# Binder mutations at the interface with a serralysin C-terminal domain protein

The target is a peptidase M10 serralysin C-terminal domain-containing protein from Sphingomonadales.

Target sequence: MPIIVGTARADRLEGSDTSDLITGNGGDDLIFGGRGNDQLVGGAGDDTLRGGNGNDYLKGGTGNDILYGGNGYDRFIFEQGAKAQDWVKDFQHDVDKIDLSDIDANSNRAGNQAFNWIGYQAFTGHAGEARVYQGGDNSYIAMDFNGDARADMTIAFDNHPVIGLYDMIL

Starting minibinder sequence: DETVEALMKILKKAGKSAKEALKYANKLYEILEKNPKPNKKEKKTIRKYLKKIKKDVKKKIKNNAYKDLADIMIFRISDQVGVKID

Modelled complex:
């Protein structure tokens, strides 16, 4: 499994035809997985990640990241980054997964709590809720970490895909 | 296992400051080689090894690139085995 490490500056990183492990590190990076089951990490900065063919794991990191899974069963992995807006451009319902399991859903409790998926329902004021809504041409996953019934973090999905419980890893 | 081998390569490239992580990555490699479809007891052991690796990576690896690579490989291994680490 080739390992490719970017610099602290904007890089263009291209994987092989096999499974690769790639990090942009810092800077605004452009990362291509190619063929194979790839692991792509943007790192810091505003990154663009393209999984390509195969079953890929894409983690934008911090900053405003643009993620394309490509073909195959891809996993979009998110970490807590309240001020940034990540975009998933090609999410495929019933194929790809949205992984929130590494985010502490409840900021009012110590440890790492899982989200309660409430679908299209409005936030109820309980900390640890994750929901989906549609706005304009997009779907959004919104998360309430502290129970104030407001989104503390959102993830945008172009072309308003359907997103249900079976697309989620909580 | 190719994913555990990749994790060990990352830990070595990080300057071997995460000695506990490398120790438990070797144990992880051995248990998964003997038990490619681990049972409930073996999964508990694997989860314990992964938690120790994750903790030592967080504490000892200062290079953010190698930390990020180690974290995503730990995540992938836990997913492949079917264990969840906090």
């Amino acid at each position: 499994m080739p390992i490719i490490v970017g610099t602290a500056r904007a890089d263009r990183l291209e994987g092989s035809d096999t499974s690769d492990l790639i990090t942009g590190n810092g800077g605004d990076d452009l990362i291509f997985g190619g063929r194979g089951n790839d692991q792509l990490v943007g790192g810091a900065g505003d990154d663009t990640l393209r999984g390509g063919n195969g079953n890929d794991y894409l983690k934008g990191g911090t900053g405003n990241d643009i993620l394309y899974g490509g073909n195959g069963y891809d996993r979009f992995i998110f970490e807590q980054g309240a001020k940034a807006q990540d975009w998933v451009k090609d999410f495929q319902h019933d194929v790809d997964k949205i992984d929130l399991s590494d985010i502490d859903a409840n900021s009012n409790r110590a440890g790492n709590q899982a989200f309660n998926w409430i679908g299209y329902q409005a936030f109820t004021g309980h900390a640890g809720e994750a929901r989906v809504y549609q706005g304009g041409d997009n779907s959004y996953i919104a998360m309430d970490f502290n129970g104030d019934a407001r989104a503390d973090m959102t993830i945008a999905f172009d072309n308003h895909p359907v997103i249900g419980l079976y697309d989620m890893i909580l | 296992d190719e994913t555990v081998e990749a994790l060990m390569k990352i830990l070595k490239k990080a300057g071997k400051s995460a000695k506990e992580a490398l120790k438990y990555a070797n144990k992880l490699y051995e248990i998964l080689e003997k038990n490619p479809k681990p049972n409930k007891k073996e999964k508990k052991t694997i989860r314990k090894y992964l938690k120790k690796i994750k903790k030592d990576v967080k504490k000892k690896i200062k290079n953010n690139a190698y930390k990020d690579l180690a974290d995503i490989m730990i995540f992938r291994i836990s997913d492949q085995v079917g264990v969840k680490i906090d």

All structures and binding effects described here are computed, and none has been measured.

## Helix 4 and the binder's termini

The first mutant, Glu2→Gln + Asp79→Asn, ranks lower than the starting design, which remains the reference. Before mutation, Glu2 in helix 1 rests against the target's Met1, while Asp79 in helix 4 hydrogen-bonds to target Tyr57 and forms a salt bridge with target Arg75. With both acids turned into amides, the model cannot place the binder reliably. Losing the salt bridge is a plausible cause, but the two mutations are not separated.

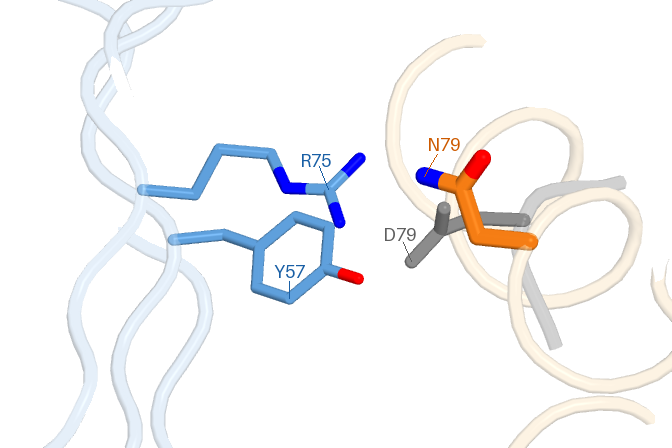
Binder Asp79→Asn beside target Tyr57 and Arg75, with the old side chain in gray, the new one in orange and target residues in blue. Each close-up shows one of several predicted models, with close polar atoms joined by dashes; the discussion ignores those that don't recur across predictions.

Tyr66→Ala + Asp68→Ala is predicted to be harmful. In helix 4 of the reference, Asp68 lies against target Val41 and Tyr66 has no consistent partner on the target. Trimming both to methyl groups leaves the binding mode uncertain. The lost Val41 contact may matter, although an indirect role for Tyr66 cannot be excluded.

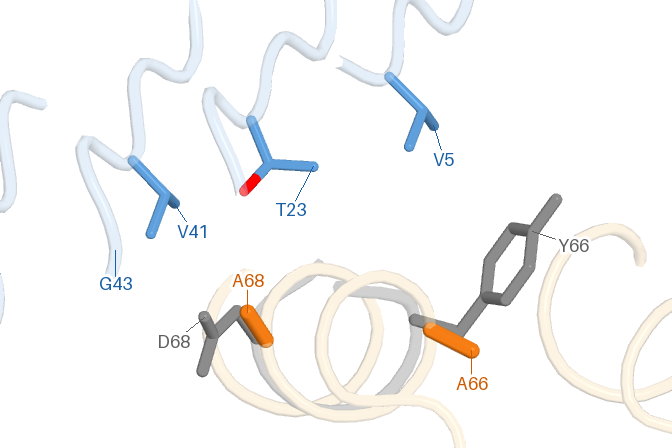
Binder Tyr66→Ala + Asp68→Ala near target Val5, Thr23, Val41 and Gly43.

Asp86→Asn ranks higher and becomes the reference. At the binder's C terminus, Asp86 only grazes target Asn112, whereas Asn86 settles against target Ser101. Helix 4 also gains contacts: Leu69 with target Ile22, Arg76 with target Asn37, and Asp71 through a salt bridge with target Lys59. Ser101 adjoins the target's Asp102, so removing a negative charge may ease the approach to this loop.

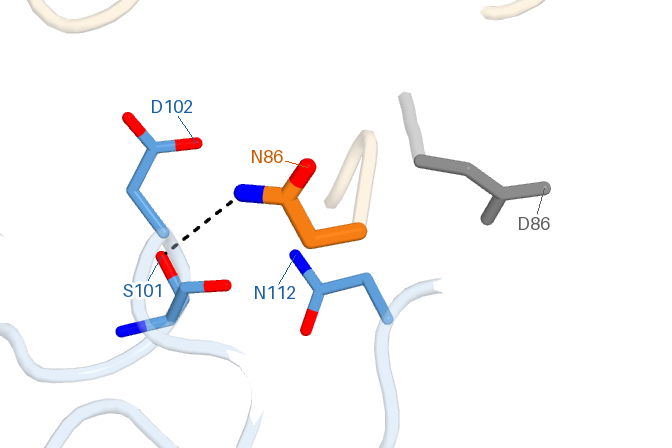
Binder Asp86→Asn with target Ser101, Asp102 and Asn112.

Ile72→Lys + Asn86→Lys is far less likely to bind, by the model, and yields no dependable arrangement of the complex. In the reference, Ile72 of helix 4 sits among the target's Gln39, Val41 and Tyr57, and Asn86 touches its Ser101. A charged lysine on that largely nonpolar patch, near target Lys59, is the likelier problem, though the terminal mutation may contribute.

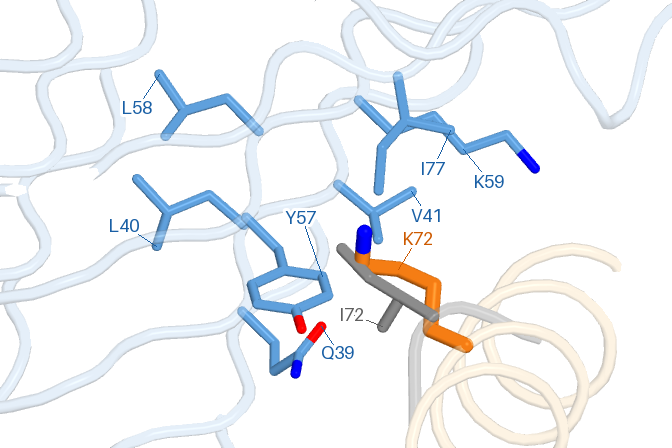
Binder Ile72→Lys among target Gln39, Val41, Tyr57, Lys59 and Ile77.

## Helix 3 and the site around target Leu21

With Lys54→Ile, the binder is predicted to bind worse. Lys54 reaches from helix 3 to form a salt bridge with target Asp102, while isoleucine, shorter and uncharged, finds no lasting partner. Binder Ala6 also loses target Met1, and binder Arg76 loses target Asn37. This single mutation suggests that the charge pair helps hold the binder in position.

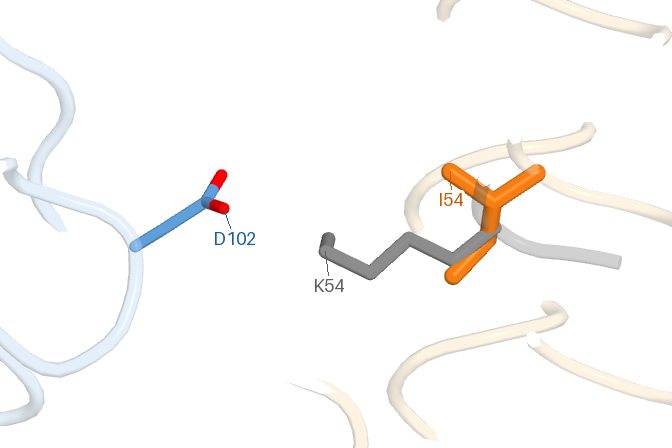
Binder Lys54→Ile opposite target Asp102.

Ile10→Tyr + Leu69→Gln scores below the reference. Ile10 in helix 1 and Leu69 in helix 4 both touch target Leu21, with Leu69 also covering Ile22 and Thr23. In the mutant, Tyr10 meets target Ile3 instead, and Gln69 hydrogen-bonds to target Thr23, Gln39 and the Ile22 backbone. The binder shifts, bringing its Tyr66 onto target Val5 and Thr23 but breaking its salt bridges to target Asp102 and Lys59. The new hydrogen bonds apparently do not repay these losses and the uncovering of Leu21.

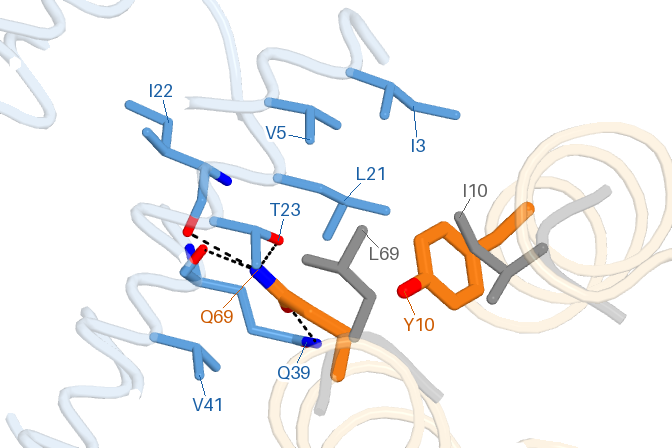
Binder Ile10→Tyr + Leu69→Gln with target Ile3, Leu21, Ile22, Thr23 and Gln39.

Leu69→Arg + Phe75→Met also ranks lower. Arg69 retains target Leu21 and Thr23, reaches Val5 and hydrogen-bonds to Asn25, but gives up Ile22. Farther along helix 4, Met75 keeps the phenylalanine's contacts with target Tyr57 and Ile77 but not with Asp99 and Asp102. Binder Asp68 gains a salt bridge to target Lys59 while nearing the like-charged target Glu79. Placing a charge on the hydrophobic Leu21 patch may be costly, but neither mutation is isolated.

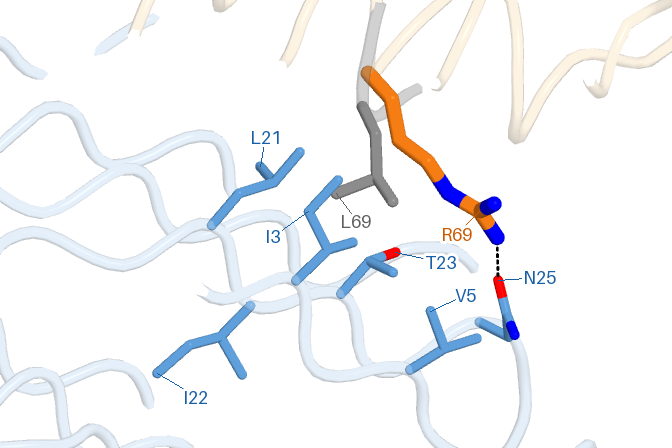
Binder Leu69→Arg with target Val5, Leu21, Ile22, Thr23 and Asn25.

Leu69→Ala alone is predicted to be very harmful. Alanine still touches target Leu21 but cannot reach Ile22 or Thr23, and binder Lys9 parts from target Ile3. Since both residues are nonpolar, the result suggests that the site needs leucine's bulk and reach as well as its hydrophobicity.

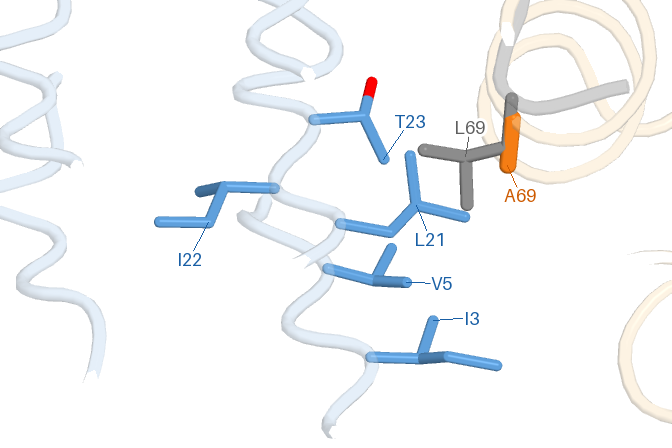
Binder Leu69→Ala with target Leu21, Ile22 and Thr23.

## Helix 1 and the surface around target Tyr57

Lys9→Arg + Phe75→Val is predicted to bind better, and both mutations pass into the reference. In helix 1, Arg9 keeps the lysine's contact with target Ile3 and adds a hydrogen bond to the backbone of target Met1. Val75 stays on target Tyr57 and Ile77 while withdrawing from the acidic Asp99 and Asp102, and binder Ile72 now reaches Ile77 too. Binder Asp71 loses its salt bridge to target Lys59 but also moves away from the like-charged Asp102. The hydrogen bond, a closer fit of helix 4, or both could account for the gain.

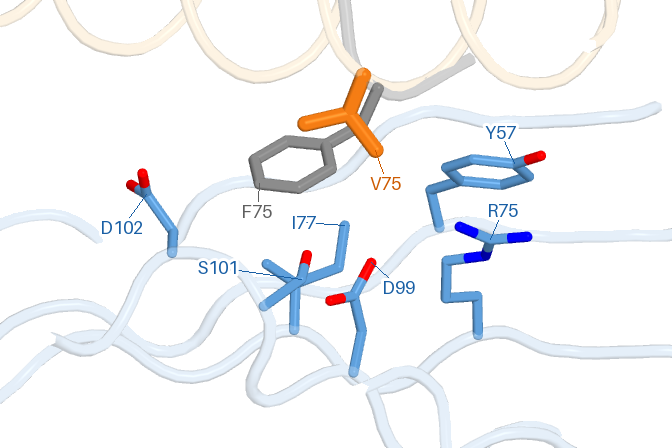
Binder Phe75→Val with target Tyr57, Ile77, Asp99 and Asp102.

Asp79→Leu scores far below the new reference. Leucine still lies against target Tyr57 and Arg75, but can form neither the hydrogen bond to the first nor the salt bridge to the second. Binder Glu2 and Arg76 also lose target Met1 and Asn37, respectively. The carboxylate therefore seems to be what this site needs, in keeping with the earlier mutant carrying Asn79.

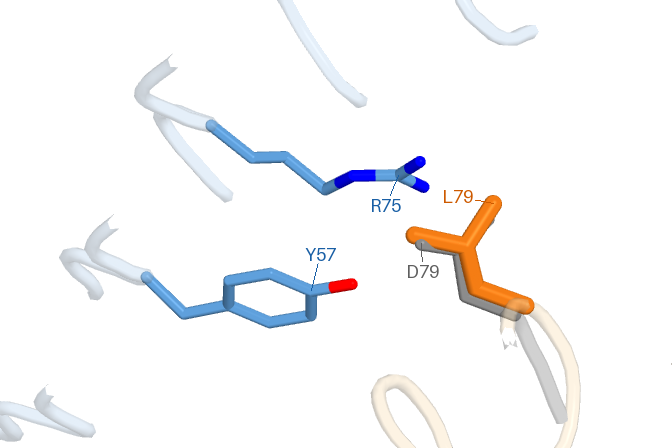
Binder Asp79→Leu with target Tyr57 and Arg75.

The model finds Ala6→Met less likely to bind. Ala6 in helix 1 touches only target Met1, and methionine extends to Ile3 and Leu21 as well. However, binder Glu2 loses Met1, and binder Arg9 loses both its hydrogen bond and its contact with Ile3. The larger side chain probably props helix 1 away from the target's N terminus.

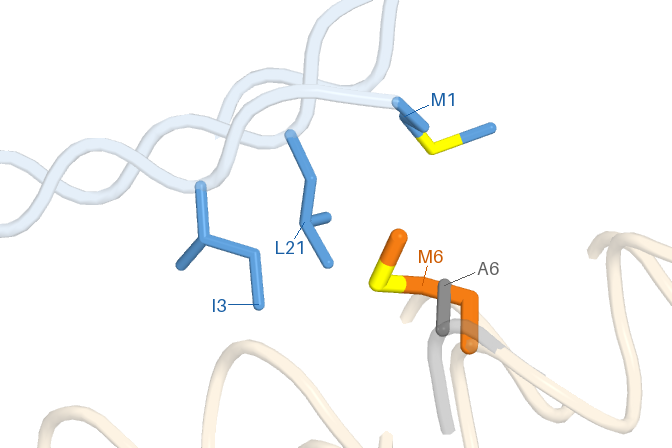
Binder Ala6→Met with target Met1, Ile3 and Leu21.

Ile72→Thr + Asn86→Ser is predicted to bind worse. Thr72 makes a backbone hydrogen bond to target Gln39 and touches Lys59, but abandons the isoleucine's contacts with Val41, Tyr57 and Ile77. Ser86 rests on target Ser101, which Asn86 only brushes in this reference. Salt bridges appear from binder Lys58 to target Asp102 and from binder Asp71 to target Lys59, though Asp71 again approaches Asp102. The lost hydrophobic cover at position 72 is the more evident explanation, but it is not tested alone.

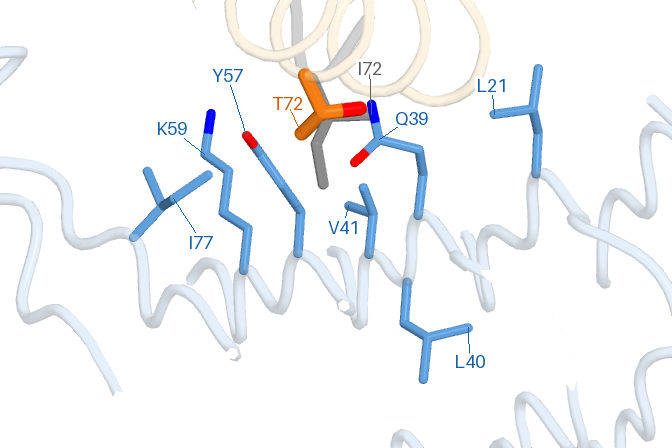
Binder Ile72→Thr with target Gln39, Val41, Tyr57, Lys59 and Ile77.

Leu69→Ile + Val75→Thr + Arg76→Tyr ranks lower. Each mutation narrows the footprint of helix 4. Ile69 keeps only target Thr23, and the more polar Thr75 keeps Tyr57 but loses Ile77. Tyr76 lies on target Gln39 and Tyr57, without the arginine's contact with Asn37 or its hydrogen bond to the Asn55 backbone. Helix 1 rearranges too, with Ile10 moving from target Leu21 to Ile3. The cost cannot be assigned to any one mutation.

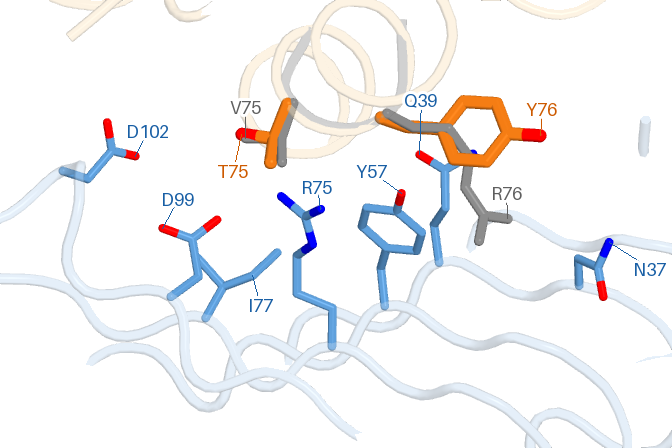
Binder Val75→Thr + Arg76→Tyr with target Asn37, Gln39, Tyr57 and Ile77.

## The rim of the interface

Thr3→Tyr + Lys27→Leu + Ser78→Lys is predicted to be helpful, and all three join the reference. Thr3 in helix 1 scarcely reaches target Met1, whereas the tyrosine lies against it. Position 27, in helix 2, has no regular target contact before or after. In helix 4, Lys78 replaces a non-contacting serine and brings a like charge near target Arg75, while binder Arg76 loses target Asn37 and Gln39. Better cover of Met1 is the only visible advantage, so the contacts explain the outcome only in part.

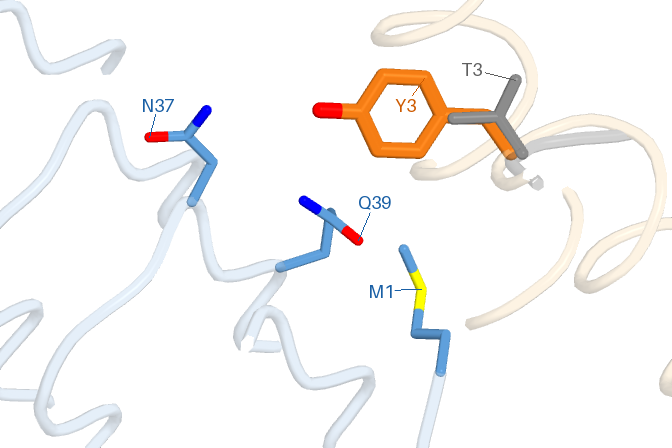
Binder Thr3→Tyr with target Met1, Asn37 and Gln39.

Glu2→Met is predicted to be harmless, ranking about level with the reference, and is not kept. Methionine touches target Met1 as the glutamate does, although binder Ala6 loses that contact. Position 2 appears not to need a charge, which points toward Asp79→Asn as the costly part of the first mutant.

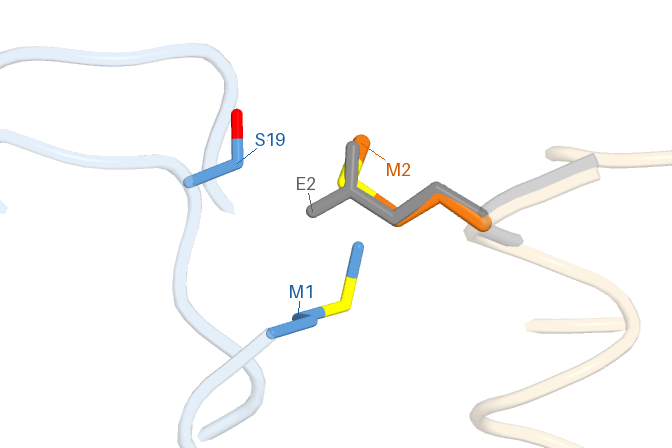
Binder Glu2→Met with target Met1 and Ser19.

Arg9→Met + Ala65→Val scores below the reference. Met9 keeps target Ile3 but its side chain cannot donate the hydrogen bond to the Met1 backbone. Val65 in helix 4 touches target Asn25, as alanine does. Binder Asp68 and Asp71 move near the target's acidic Glu79 and Asp102, respectively. The missing hydrogen bond and these repulsions may both contribute.

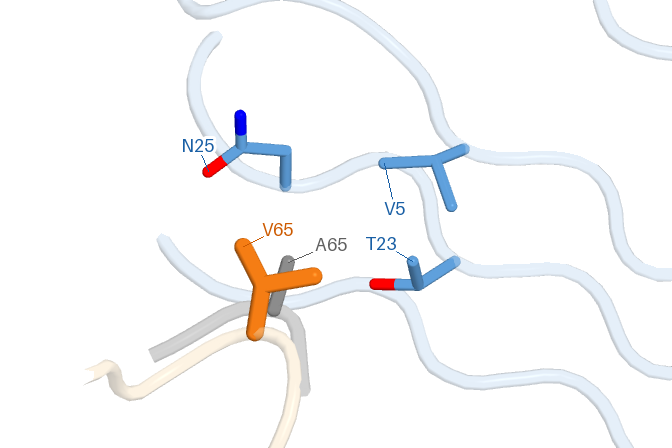
Binder Ala65→Val with target Val5, Thr23 and Asn25.

## The complete interface

The best design carries Thr3→Tyr + Lys9→Arg + Lys27→Leu + Phe75→Val + Ser78→Lys + Asp86→Asn. It ranks far higher than the start, and its interface is predicted with confidence.

Final sequence: DEYVEALMRILKKAGKSAKEALKYANLLYEILEKNPKPNKKEKKTIRKYLKKIKKDVKKKIKNNAYKDLADIMIVRIKDQVGVKIN

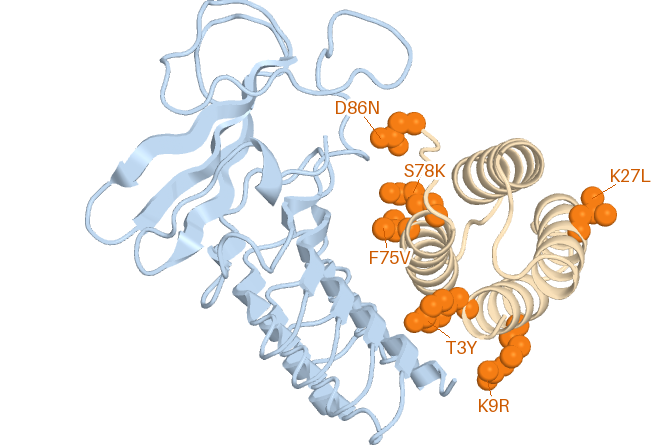
The final complex, with the target in pale blue, the binder in pale orange and side chains that differ from the start as orange spheres.

The predictions favor a hydrophobic face of helix 4 laid across the target's strands. Binder Leu69 covers target Leu21, Ile22 and Thr23, supported at Leu21 by binder Ile10 and Met73. Binder Ile72 spans target Gln39, Val41, Tyr57 and Ile77, and a compact valine suffices at binder position 75. Every mutant that replaces Leu69 or Ile72 ranks lower, although only Leu69→Ala is tested singly.

Around this core, the model favors an acid at binder position 79 for target Tyr57 and Arg75, a lysine at 54 for target Asp102, and a neutral asparagine at 86 for the Ser101 loop. With less direct evidence, it prefers arginines at binder positions 9 and 76, which hydrogen-bond to the target backbone, and possibly tyrosine at 3 against target Met1. Binder position 6 does better small, while position 2 tolerates glutamate or methionine.

The predictions argue against shrinking the core residues at 69 and 72 or making them polar, replacing the charges at 54 and 79 with hydrophobic side chains, and adding bulk that displaces helix 1 from the target's N terminus.